The starting design is a 120-residue nanobody that sits with all three CDR loops against a DUF424 domain-containing protein from Methanomassiliicoccales.

Target sequence: MSDIRVKVHRRGGDVLIAACDSDLVGRKLMEGELRLEVSDEFYGGDRGNEEMLLNRLAMATMANLVGVNVCRIAAEHDFIDRECVMTIEGVPHAQMVRY

Starting nanobody: EVQLVESGGGVVQPGGSLRLSCAASGFTSMGFVMYWYRQAAGIERELIAFIMLNGRAYFVDSVKGRFTISRDNSENTMYLQMNSLRAEDTGLYYCAKLDIYFSGGFEVIWGQGTLVTVSS

Here is the predicted structure of the unmutated complex.
């Protein structure tokens, strides 16, 4: 599996996983009015693989995912619906919310 | 600072319709995903619908087919059209977004809520 970055954010009772394909860290993506910054502070967590991402998603109440690999992994394991994946500058992006 | 303000709630009869609005203000627009939640008395707040920036929308089964959701990004406003309302739809309706801080934090931004009462 491709190299990815995963960071855990906690606030109150919420656990958010910020994950992206490693090569996207530092990118600022813009398309029309859409703006997505893949900041090191938010996404620049531990280097990891599919197994780590899945373990983190299983504990999460929310997730913010950027990149082909992280979005595919999350969709393949039913953390997100493939129909909920958007693109900005051709880069896939999705948010997971447990409901 | 981002602020969400819901409006459009009121009292309606069963089978009636209401249109709720959620307006975003501050330095940021509405998020990539905007959410509608509702809370009935004595129950935890529940997600009922969300809409993505591209306009694709998702609904829980209890409202599917009766509610529609839209967003006007130029007006920084999201709408929830509620049709065929039932008594069980009574509750306080909130919109929400996920706000991400550059300092590695995040916050769920909630509105104050707008009350919907479905009664005869």
């Amino acid at each position: 599996m491709s190299d990815i970055r995963v960071k855990v954010h906690r606030r109150g009772g919420d656990v958010l996983i910020a994950a992206c394909d490693s090569d996207l860290v530092g990118r600022k993506l813009m398309e029309g009015e859409l703006r997505l910054e893949v900041s090191d502070e938010f996404y620049g967590g531990d280097r990891g693989n599919e197994e780590m991402l899945l373990n983190r998603l299983a504990m999460a109440t929310m997730a913010n995912l950027v990149g082909v690999n992280v979005c595919r992994i999350a969709a393949e394991h039913d953390f997100i619906d493939r129909e909920c994946v958007m693109t900005i500058e051709g880069v896939p992006h999705a948010q997971m919310v447990r409901y | 600072e981002v602020q969400l303000v819901e409006s459009g709630g009121g009292v309606v009869q069963p089978g009636g319709s209401l249109r709720l609005s959620c307006a975003a203000s501050g330095f940021t627009s509405m998020g990539f995903v905007m959410y509608w939640y509702r809370q009935a008395a004595g129950i935890e707040r529940e997600l009922i619908a969300f809409i993505m920036l591209n306009g694709r929308a998702y609904f829980v089964d209890s409202v599917k087919g009766r509610f529609t959701i839209s967003r006007d990004n130029s007006e920084n406003t999201m709408y929830l059209q509620m049709n065929s309302l039932r008594a069980e739809d009574t509750g306080l309706y909130y919109c929400a977004k996920l706000d991400i801080y550059f300092s590695g934090g995040f916050e769920v931004i909630w509105g104050q809520g707008t009350l919907v009462t479905v009664s005869s």

All structures and outcomes here are computed, and no experiment backs them. Numbering runs sequentially along each chain, without an antibody scheme, and every mutation is in the binder.

In CDR1, F32 rests against the target's L34, M86, I88 and H93, while V33 and Y35 meet target Q95. CDR2 covers the target's E83, C84 and M86, and the framework reaches target Y99. In CDR3, I100 lies on the target's F42 and N64, and F106 on its H9, R11, D14, L16 and F42. This design is the first baseline, and any variant that ranks higher replaces it.

True or false: Y to I at position 58, with I to P at position 100, costs some binding? True, predicted binding falls. Y58 in CDR2 touches target C84 and I100 touches target F42 and N64, but the variant cannot be placed reliably. Proline may restrict CDR3 and shrink its nonpolar contact, though this pair does not separate the two effects.

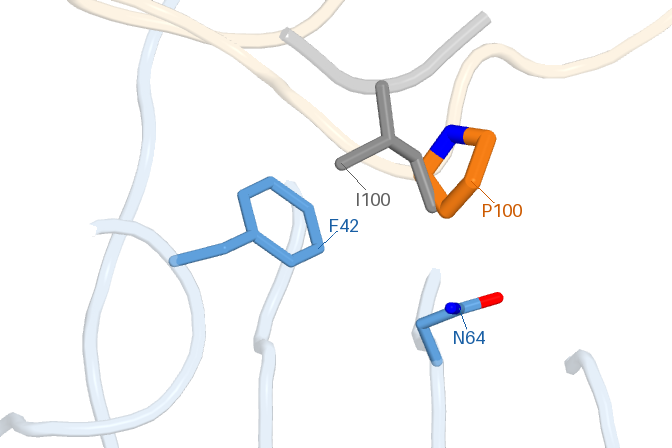
I to P at position 100, with the old side chain gray, the new one orange, and target F42 and N64 blue. Each close-up shows one of several predicted models, with close polar atoms joined by dashes; the discussion ignores those that don't recur across predictions.

Would you regret ordering M to A at position 52 with G to N at position 104? Probably, as modelled binding gets worse. M52 in CDR2 covers target C84 and M86, while G104 in CDR3 grazes target H9, E41 and F42. The variant's placement is uncertain. Alanine may leave a gap, or asparagine may limit the loop's flexibility.

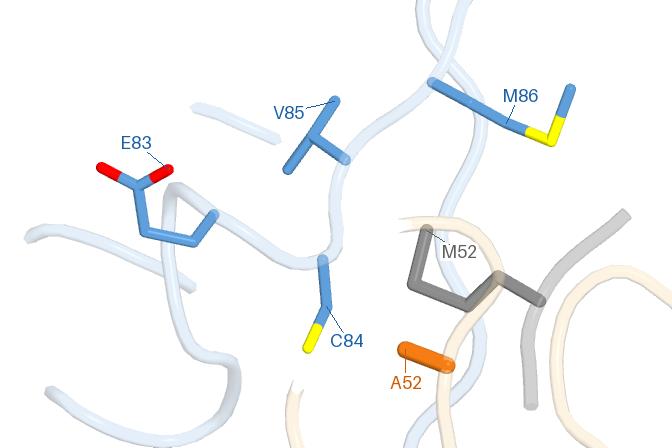
M to A at position 52, beside target C84 and M86.

Does binding survive F to G at position 102 intact? No, it is predicted to weaken. This CDR3 ring leans on target E37, and no dependable pose emerges without it. Glycine removes the side chain and may also loosen the loop.

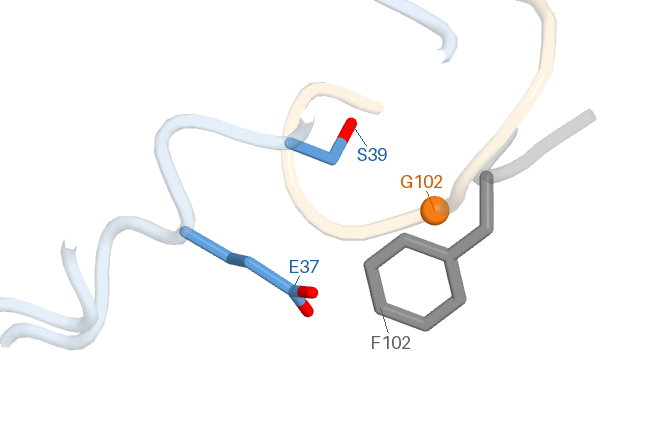
F to G at position 102, near target E37 and S39.

What is the expected effect of F to Y at position 32? It is expected to diminish binding. F32 occupies a largely nonpolar patch around target L34, M86 and I88. An added hydroxyl may be hard to accommodate there, although the variant's contacts are unresolved.

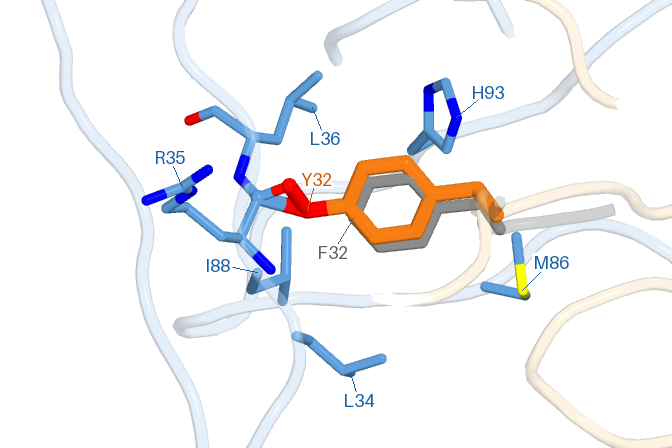
F to Y at position 32, among target L34, M86, I88 and H93.

Does F to M at position 50, with M to R at position 52, favor or disfavor binding? It disfavors predicted binding. Both original CDR2 residues touch target C84, with F50 also reaching target Y99 and M52 target M86. The variant has no clear pose, perhaps because of the lost ring, the added charge or both.

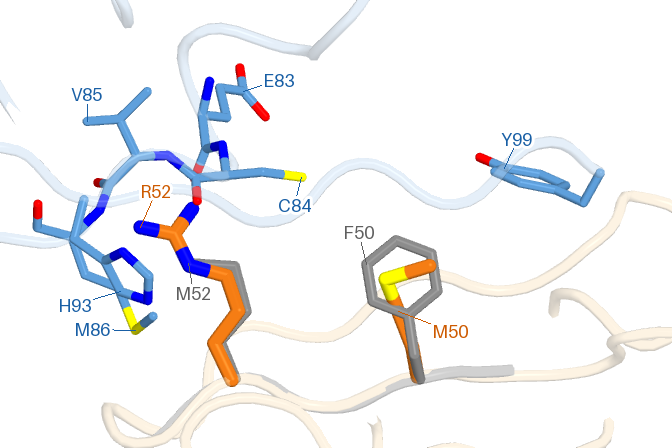
F to M at position 50 and M to R at position 52, near target C84, M86 and Y99.

Judge L to Y at position 53 with Y to H at position 58: does binding drop? No, predicted binding climbs. In CDR2, Y53 keeps leucine's contacts with target L34 and M86, while H58 trades packing against target C84 for a hydrogen bond to target Y99. Binder F106 loses touch with target F42. Either the broader side chain or the new bond could explain the gain, and both mutations enter the baseline.

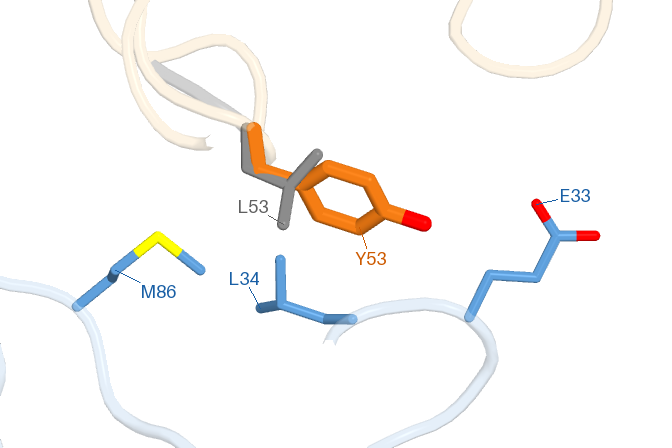
L to Y at position 53, beside target E33, L34 and M86.

True or false: M to R at position 52, on its own, costs some binding? True, and the predicted loss is large. Methionine fits against target C84 and M86, whereas arginine leaves no trustworthy pose. These sulfur-containing, largely nonpolar neighbors probably suit a bulky, charged group poorly.

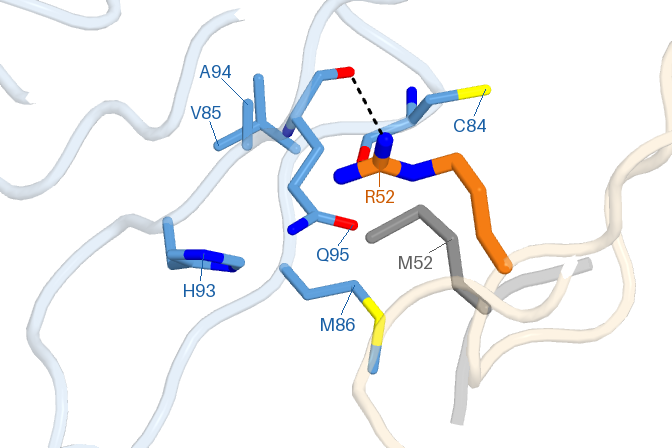
M to R at position 52, near target C84, M86 and H93.

Would you regret ordering F to K at position 32? Probably, since computed binding gets much worse. The variant cannot be positioned with confidence. Lysine presumably brings charge to target L34, M86 and I88 without replacing the ring's flat surface.

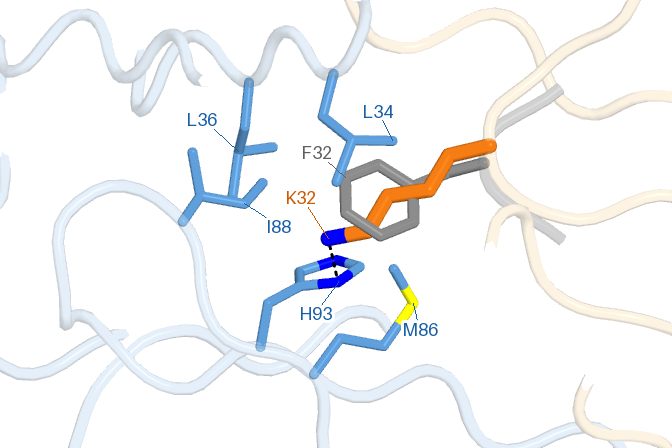
F to K at position 32, among target L34, M86, I88 and H93.

Does binding survive F to Q at position 106 intact? No, it weakens in the prediction. The baseline's ring spans target H9, R10, R11, D14 and L16, and glutamine's placement is unclear. Although the patch is rich in charges, its leucine and the carbon stems of its arginines may prefer an aromatic face.

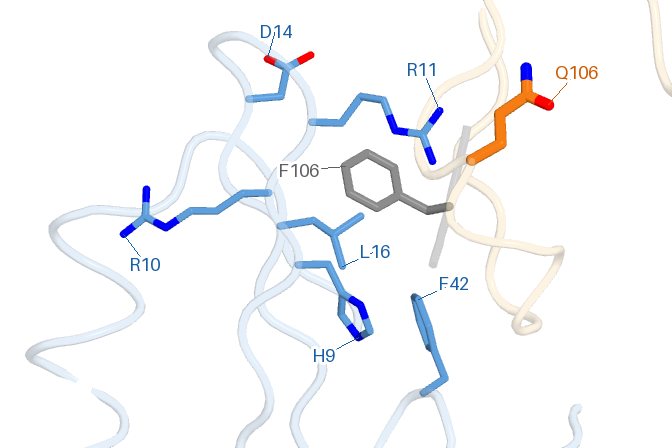
F to Q at position 106, near target H9, R11, D14 and L16.

What is the expected effect of S to I at position 103 with F to L at position 106? Binding is expected to diminish sharply. S103 in CDR3 only brushes target E41, whereas F106 makes broad contact, and the variant finds no convincing pose. Leucine may cover too little or isoleucine may crowd the loop, but neither is tested alone.

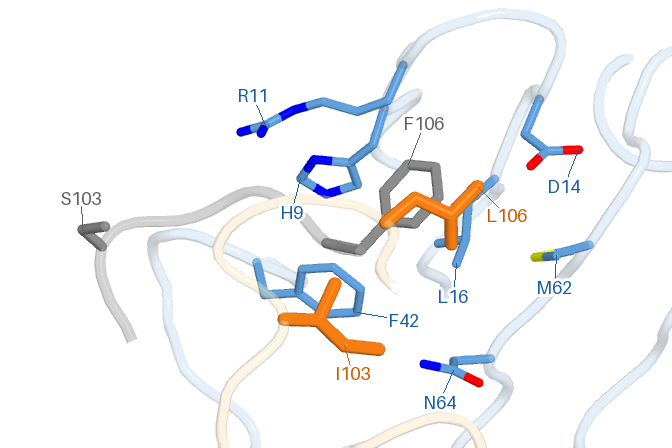
S to I at position 103 and F to L at position 106, with target H9, R11, L16 and F42.

Does F to N at position 32, with Y to L at position 53, favor or disfavor binding? It strongly disfavors modelled binding. Both baseline rings rest on target L34 and M86, and the variant's contacts cannot be assigned. Leucine already reaches those residues in the starting design, which casts suspicion on the small, polar asparagine, though both mutations may contribute.

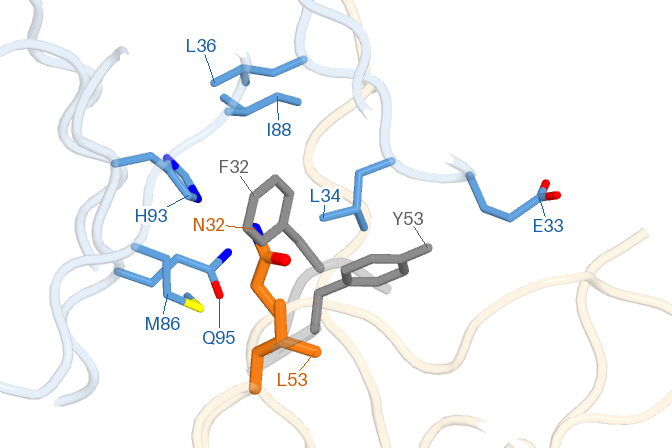
F to N at position 32 and Y to L at position 53, around target L34 and M86.

Judge R to N at position 56: does binding drop? No, computed binding rises. In the baseline, this CDR2 arginine hydrogen-bonds to the backbone of target E83 and V85, while asparagine settles against target C84. Binder F32 also gains target L36, and framework V60 loses target Y99. The contacts do not clearly explain the gain, though a shorter side chain may be easier to seat. N56 joins the baseline.

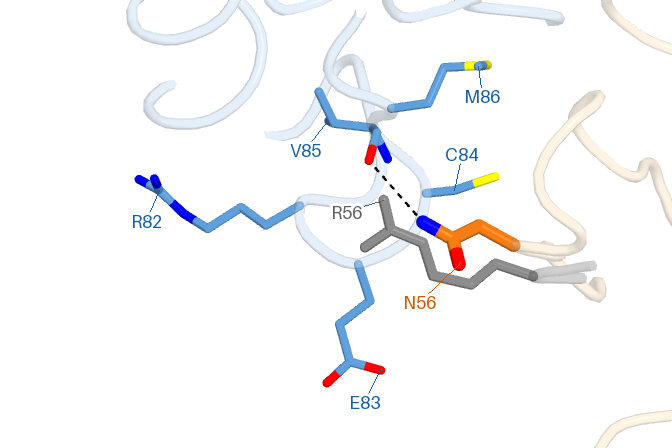
R to N at position 56, beside target E83, C84 and V85.

True or false: G to N at position 104 costs some binding? True, according to the prediction. Glycine's backbone hydrogen bond to target H9 gives way to a glancing contact with target R11. Binder H58 and V60 regain contact with target Y99, apparently without compensating. Glycine may let CDR3 adopt the shape that this bond needs.

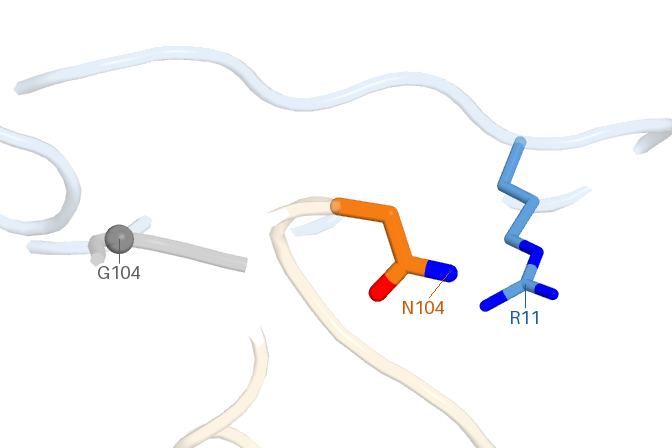
G to N at position 104, near target R11.

Would you regret ordering V to Q at position 33? No, predicted binding improves greatly. Valine simply touches target Q95, while glutamine keeps that contact and adds a hydrogen bond to its backbone. Binder F32 shifts from target R35, L36 and I88 toward A94 and Q95, and binder Y53 gains a hydrogen bond to the backbone of target E31. The longer amide plausibly anchors CDR1 to the target strand. Q33 is carried into the baseline.

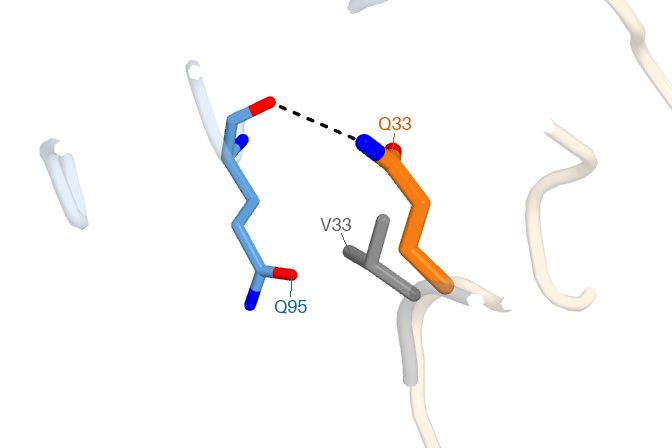
V to Q at position 33, beside target Q95.

Does binding survive H to I at position 58 intact? Yes, predicted binding is about the same. The hydrogen bond to target Y99 is exchanged for packing against target C84, seemingly an even trade. The baseline keeps H58.

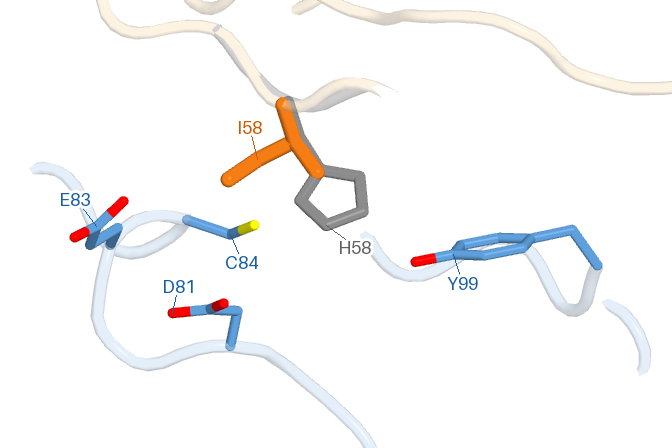
H to I at position 58, near target C84 and Y99.

What is the expected effect of Y to K at position 53? It is expected to diminish binding severely. Tyrosine lies against target E31, L34 and M86 and hydrogen-bonds to the backbone of target E31 and E33. Lysine yields no reliable pose, probably because it cannot do both jobs, despite the nearby glutamates.

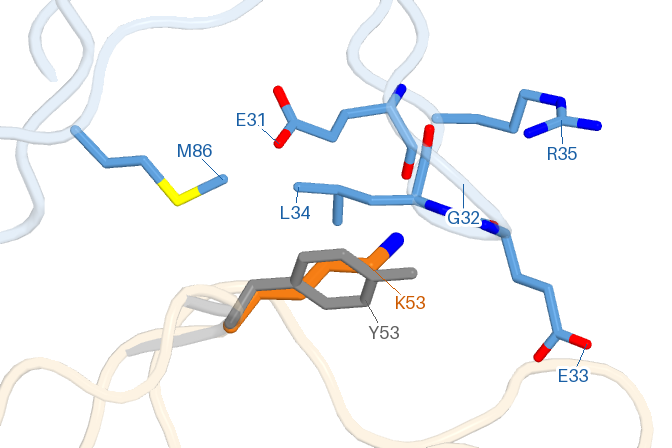
Y to K at position 53, among target E31, E33, L34 and M86.

The best design overall carries V to Q at position 33, L to Y at position 53, R to N at position 56 and Y to H at position 58. It ranks far above the start, with a confidently predicted interface.

Its sequence: EVQLVESGGGVVQPGGSLRLSCAASGFTSMGFQMYWYRQAAGIERELIAFIMYNGNAHFVDSVKGRFTISRDNSENTMYLQMNSLRAEDTGLYYCAKLDIYFSGGFEVIWGQGTLVTVSS

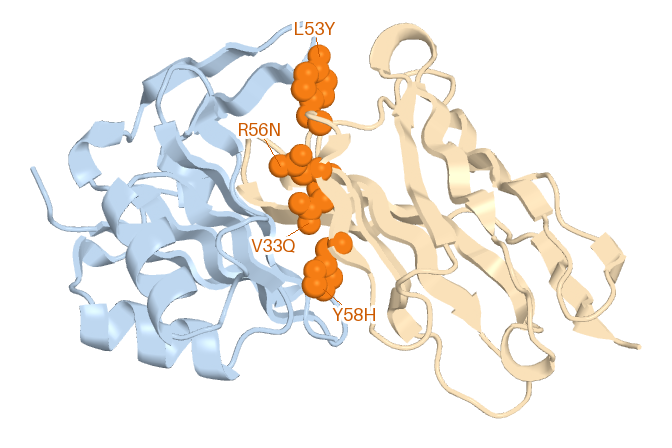
The final complex, with the target pale blue, the binder pale orange and the side chains that differ from the start as orange spheres.

Against this target, the predictions favor aromatic and nonpolar packing supported by hydrogen bonds to the target's backbone. Target L34 and M86 are best served by phenylalanine at binder position 32 and tyrosine at 53, and target C84 by the binder's F50 and M52. Glutamine at 33 joins binder Y35 in bonding to target Q95. Position 56 does better with asparagine than arginine, while 58 accepts histidine or isoleucine. In CDR3, the predictions favor keeping the rings at 102 and 106, glycine at 104 and, less certainly, isoleucine at 100. They argue against positive charge at 32, 52 or 53, an added hydroxyl at 32, and trading the CDR3 rings for small or polar residues.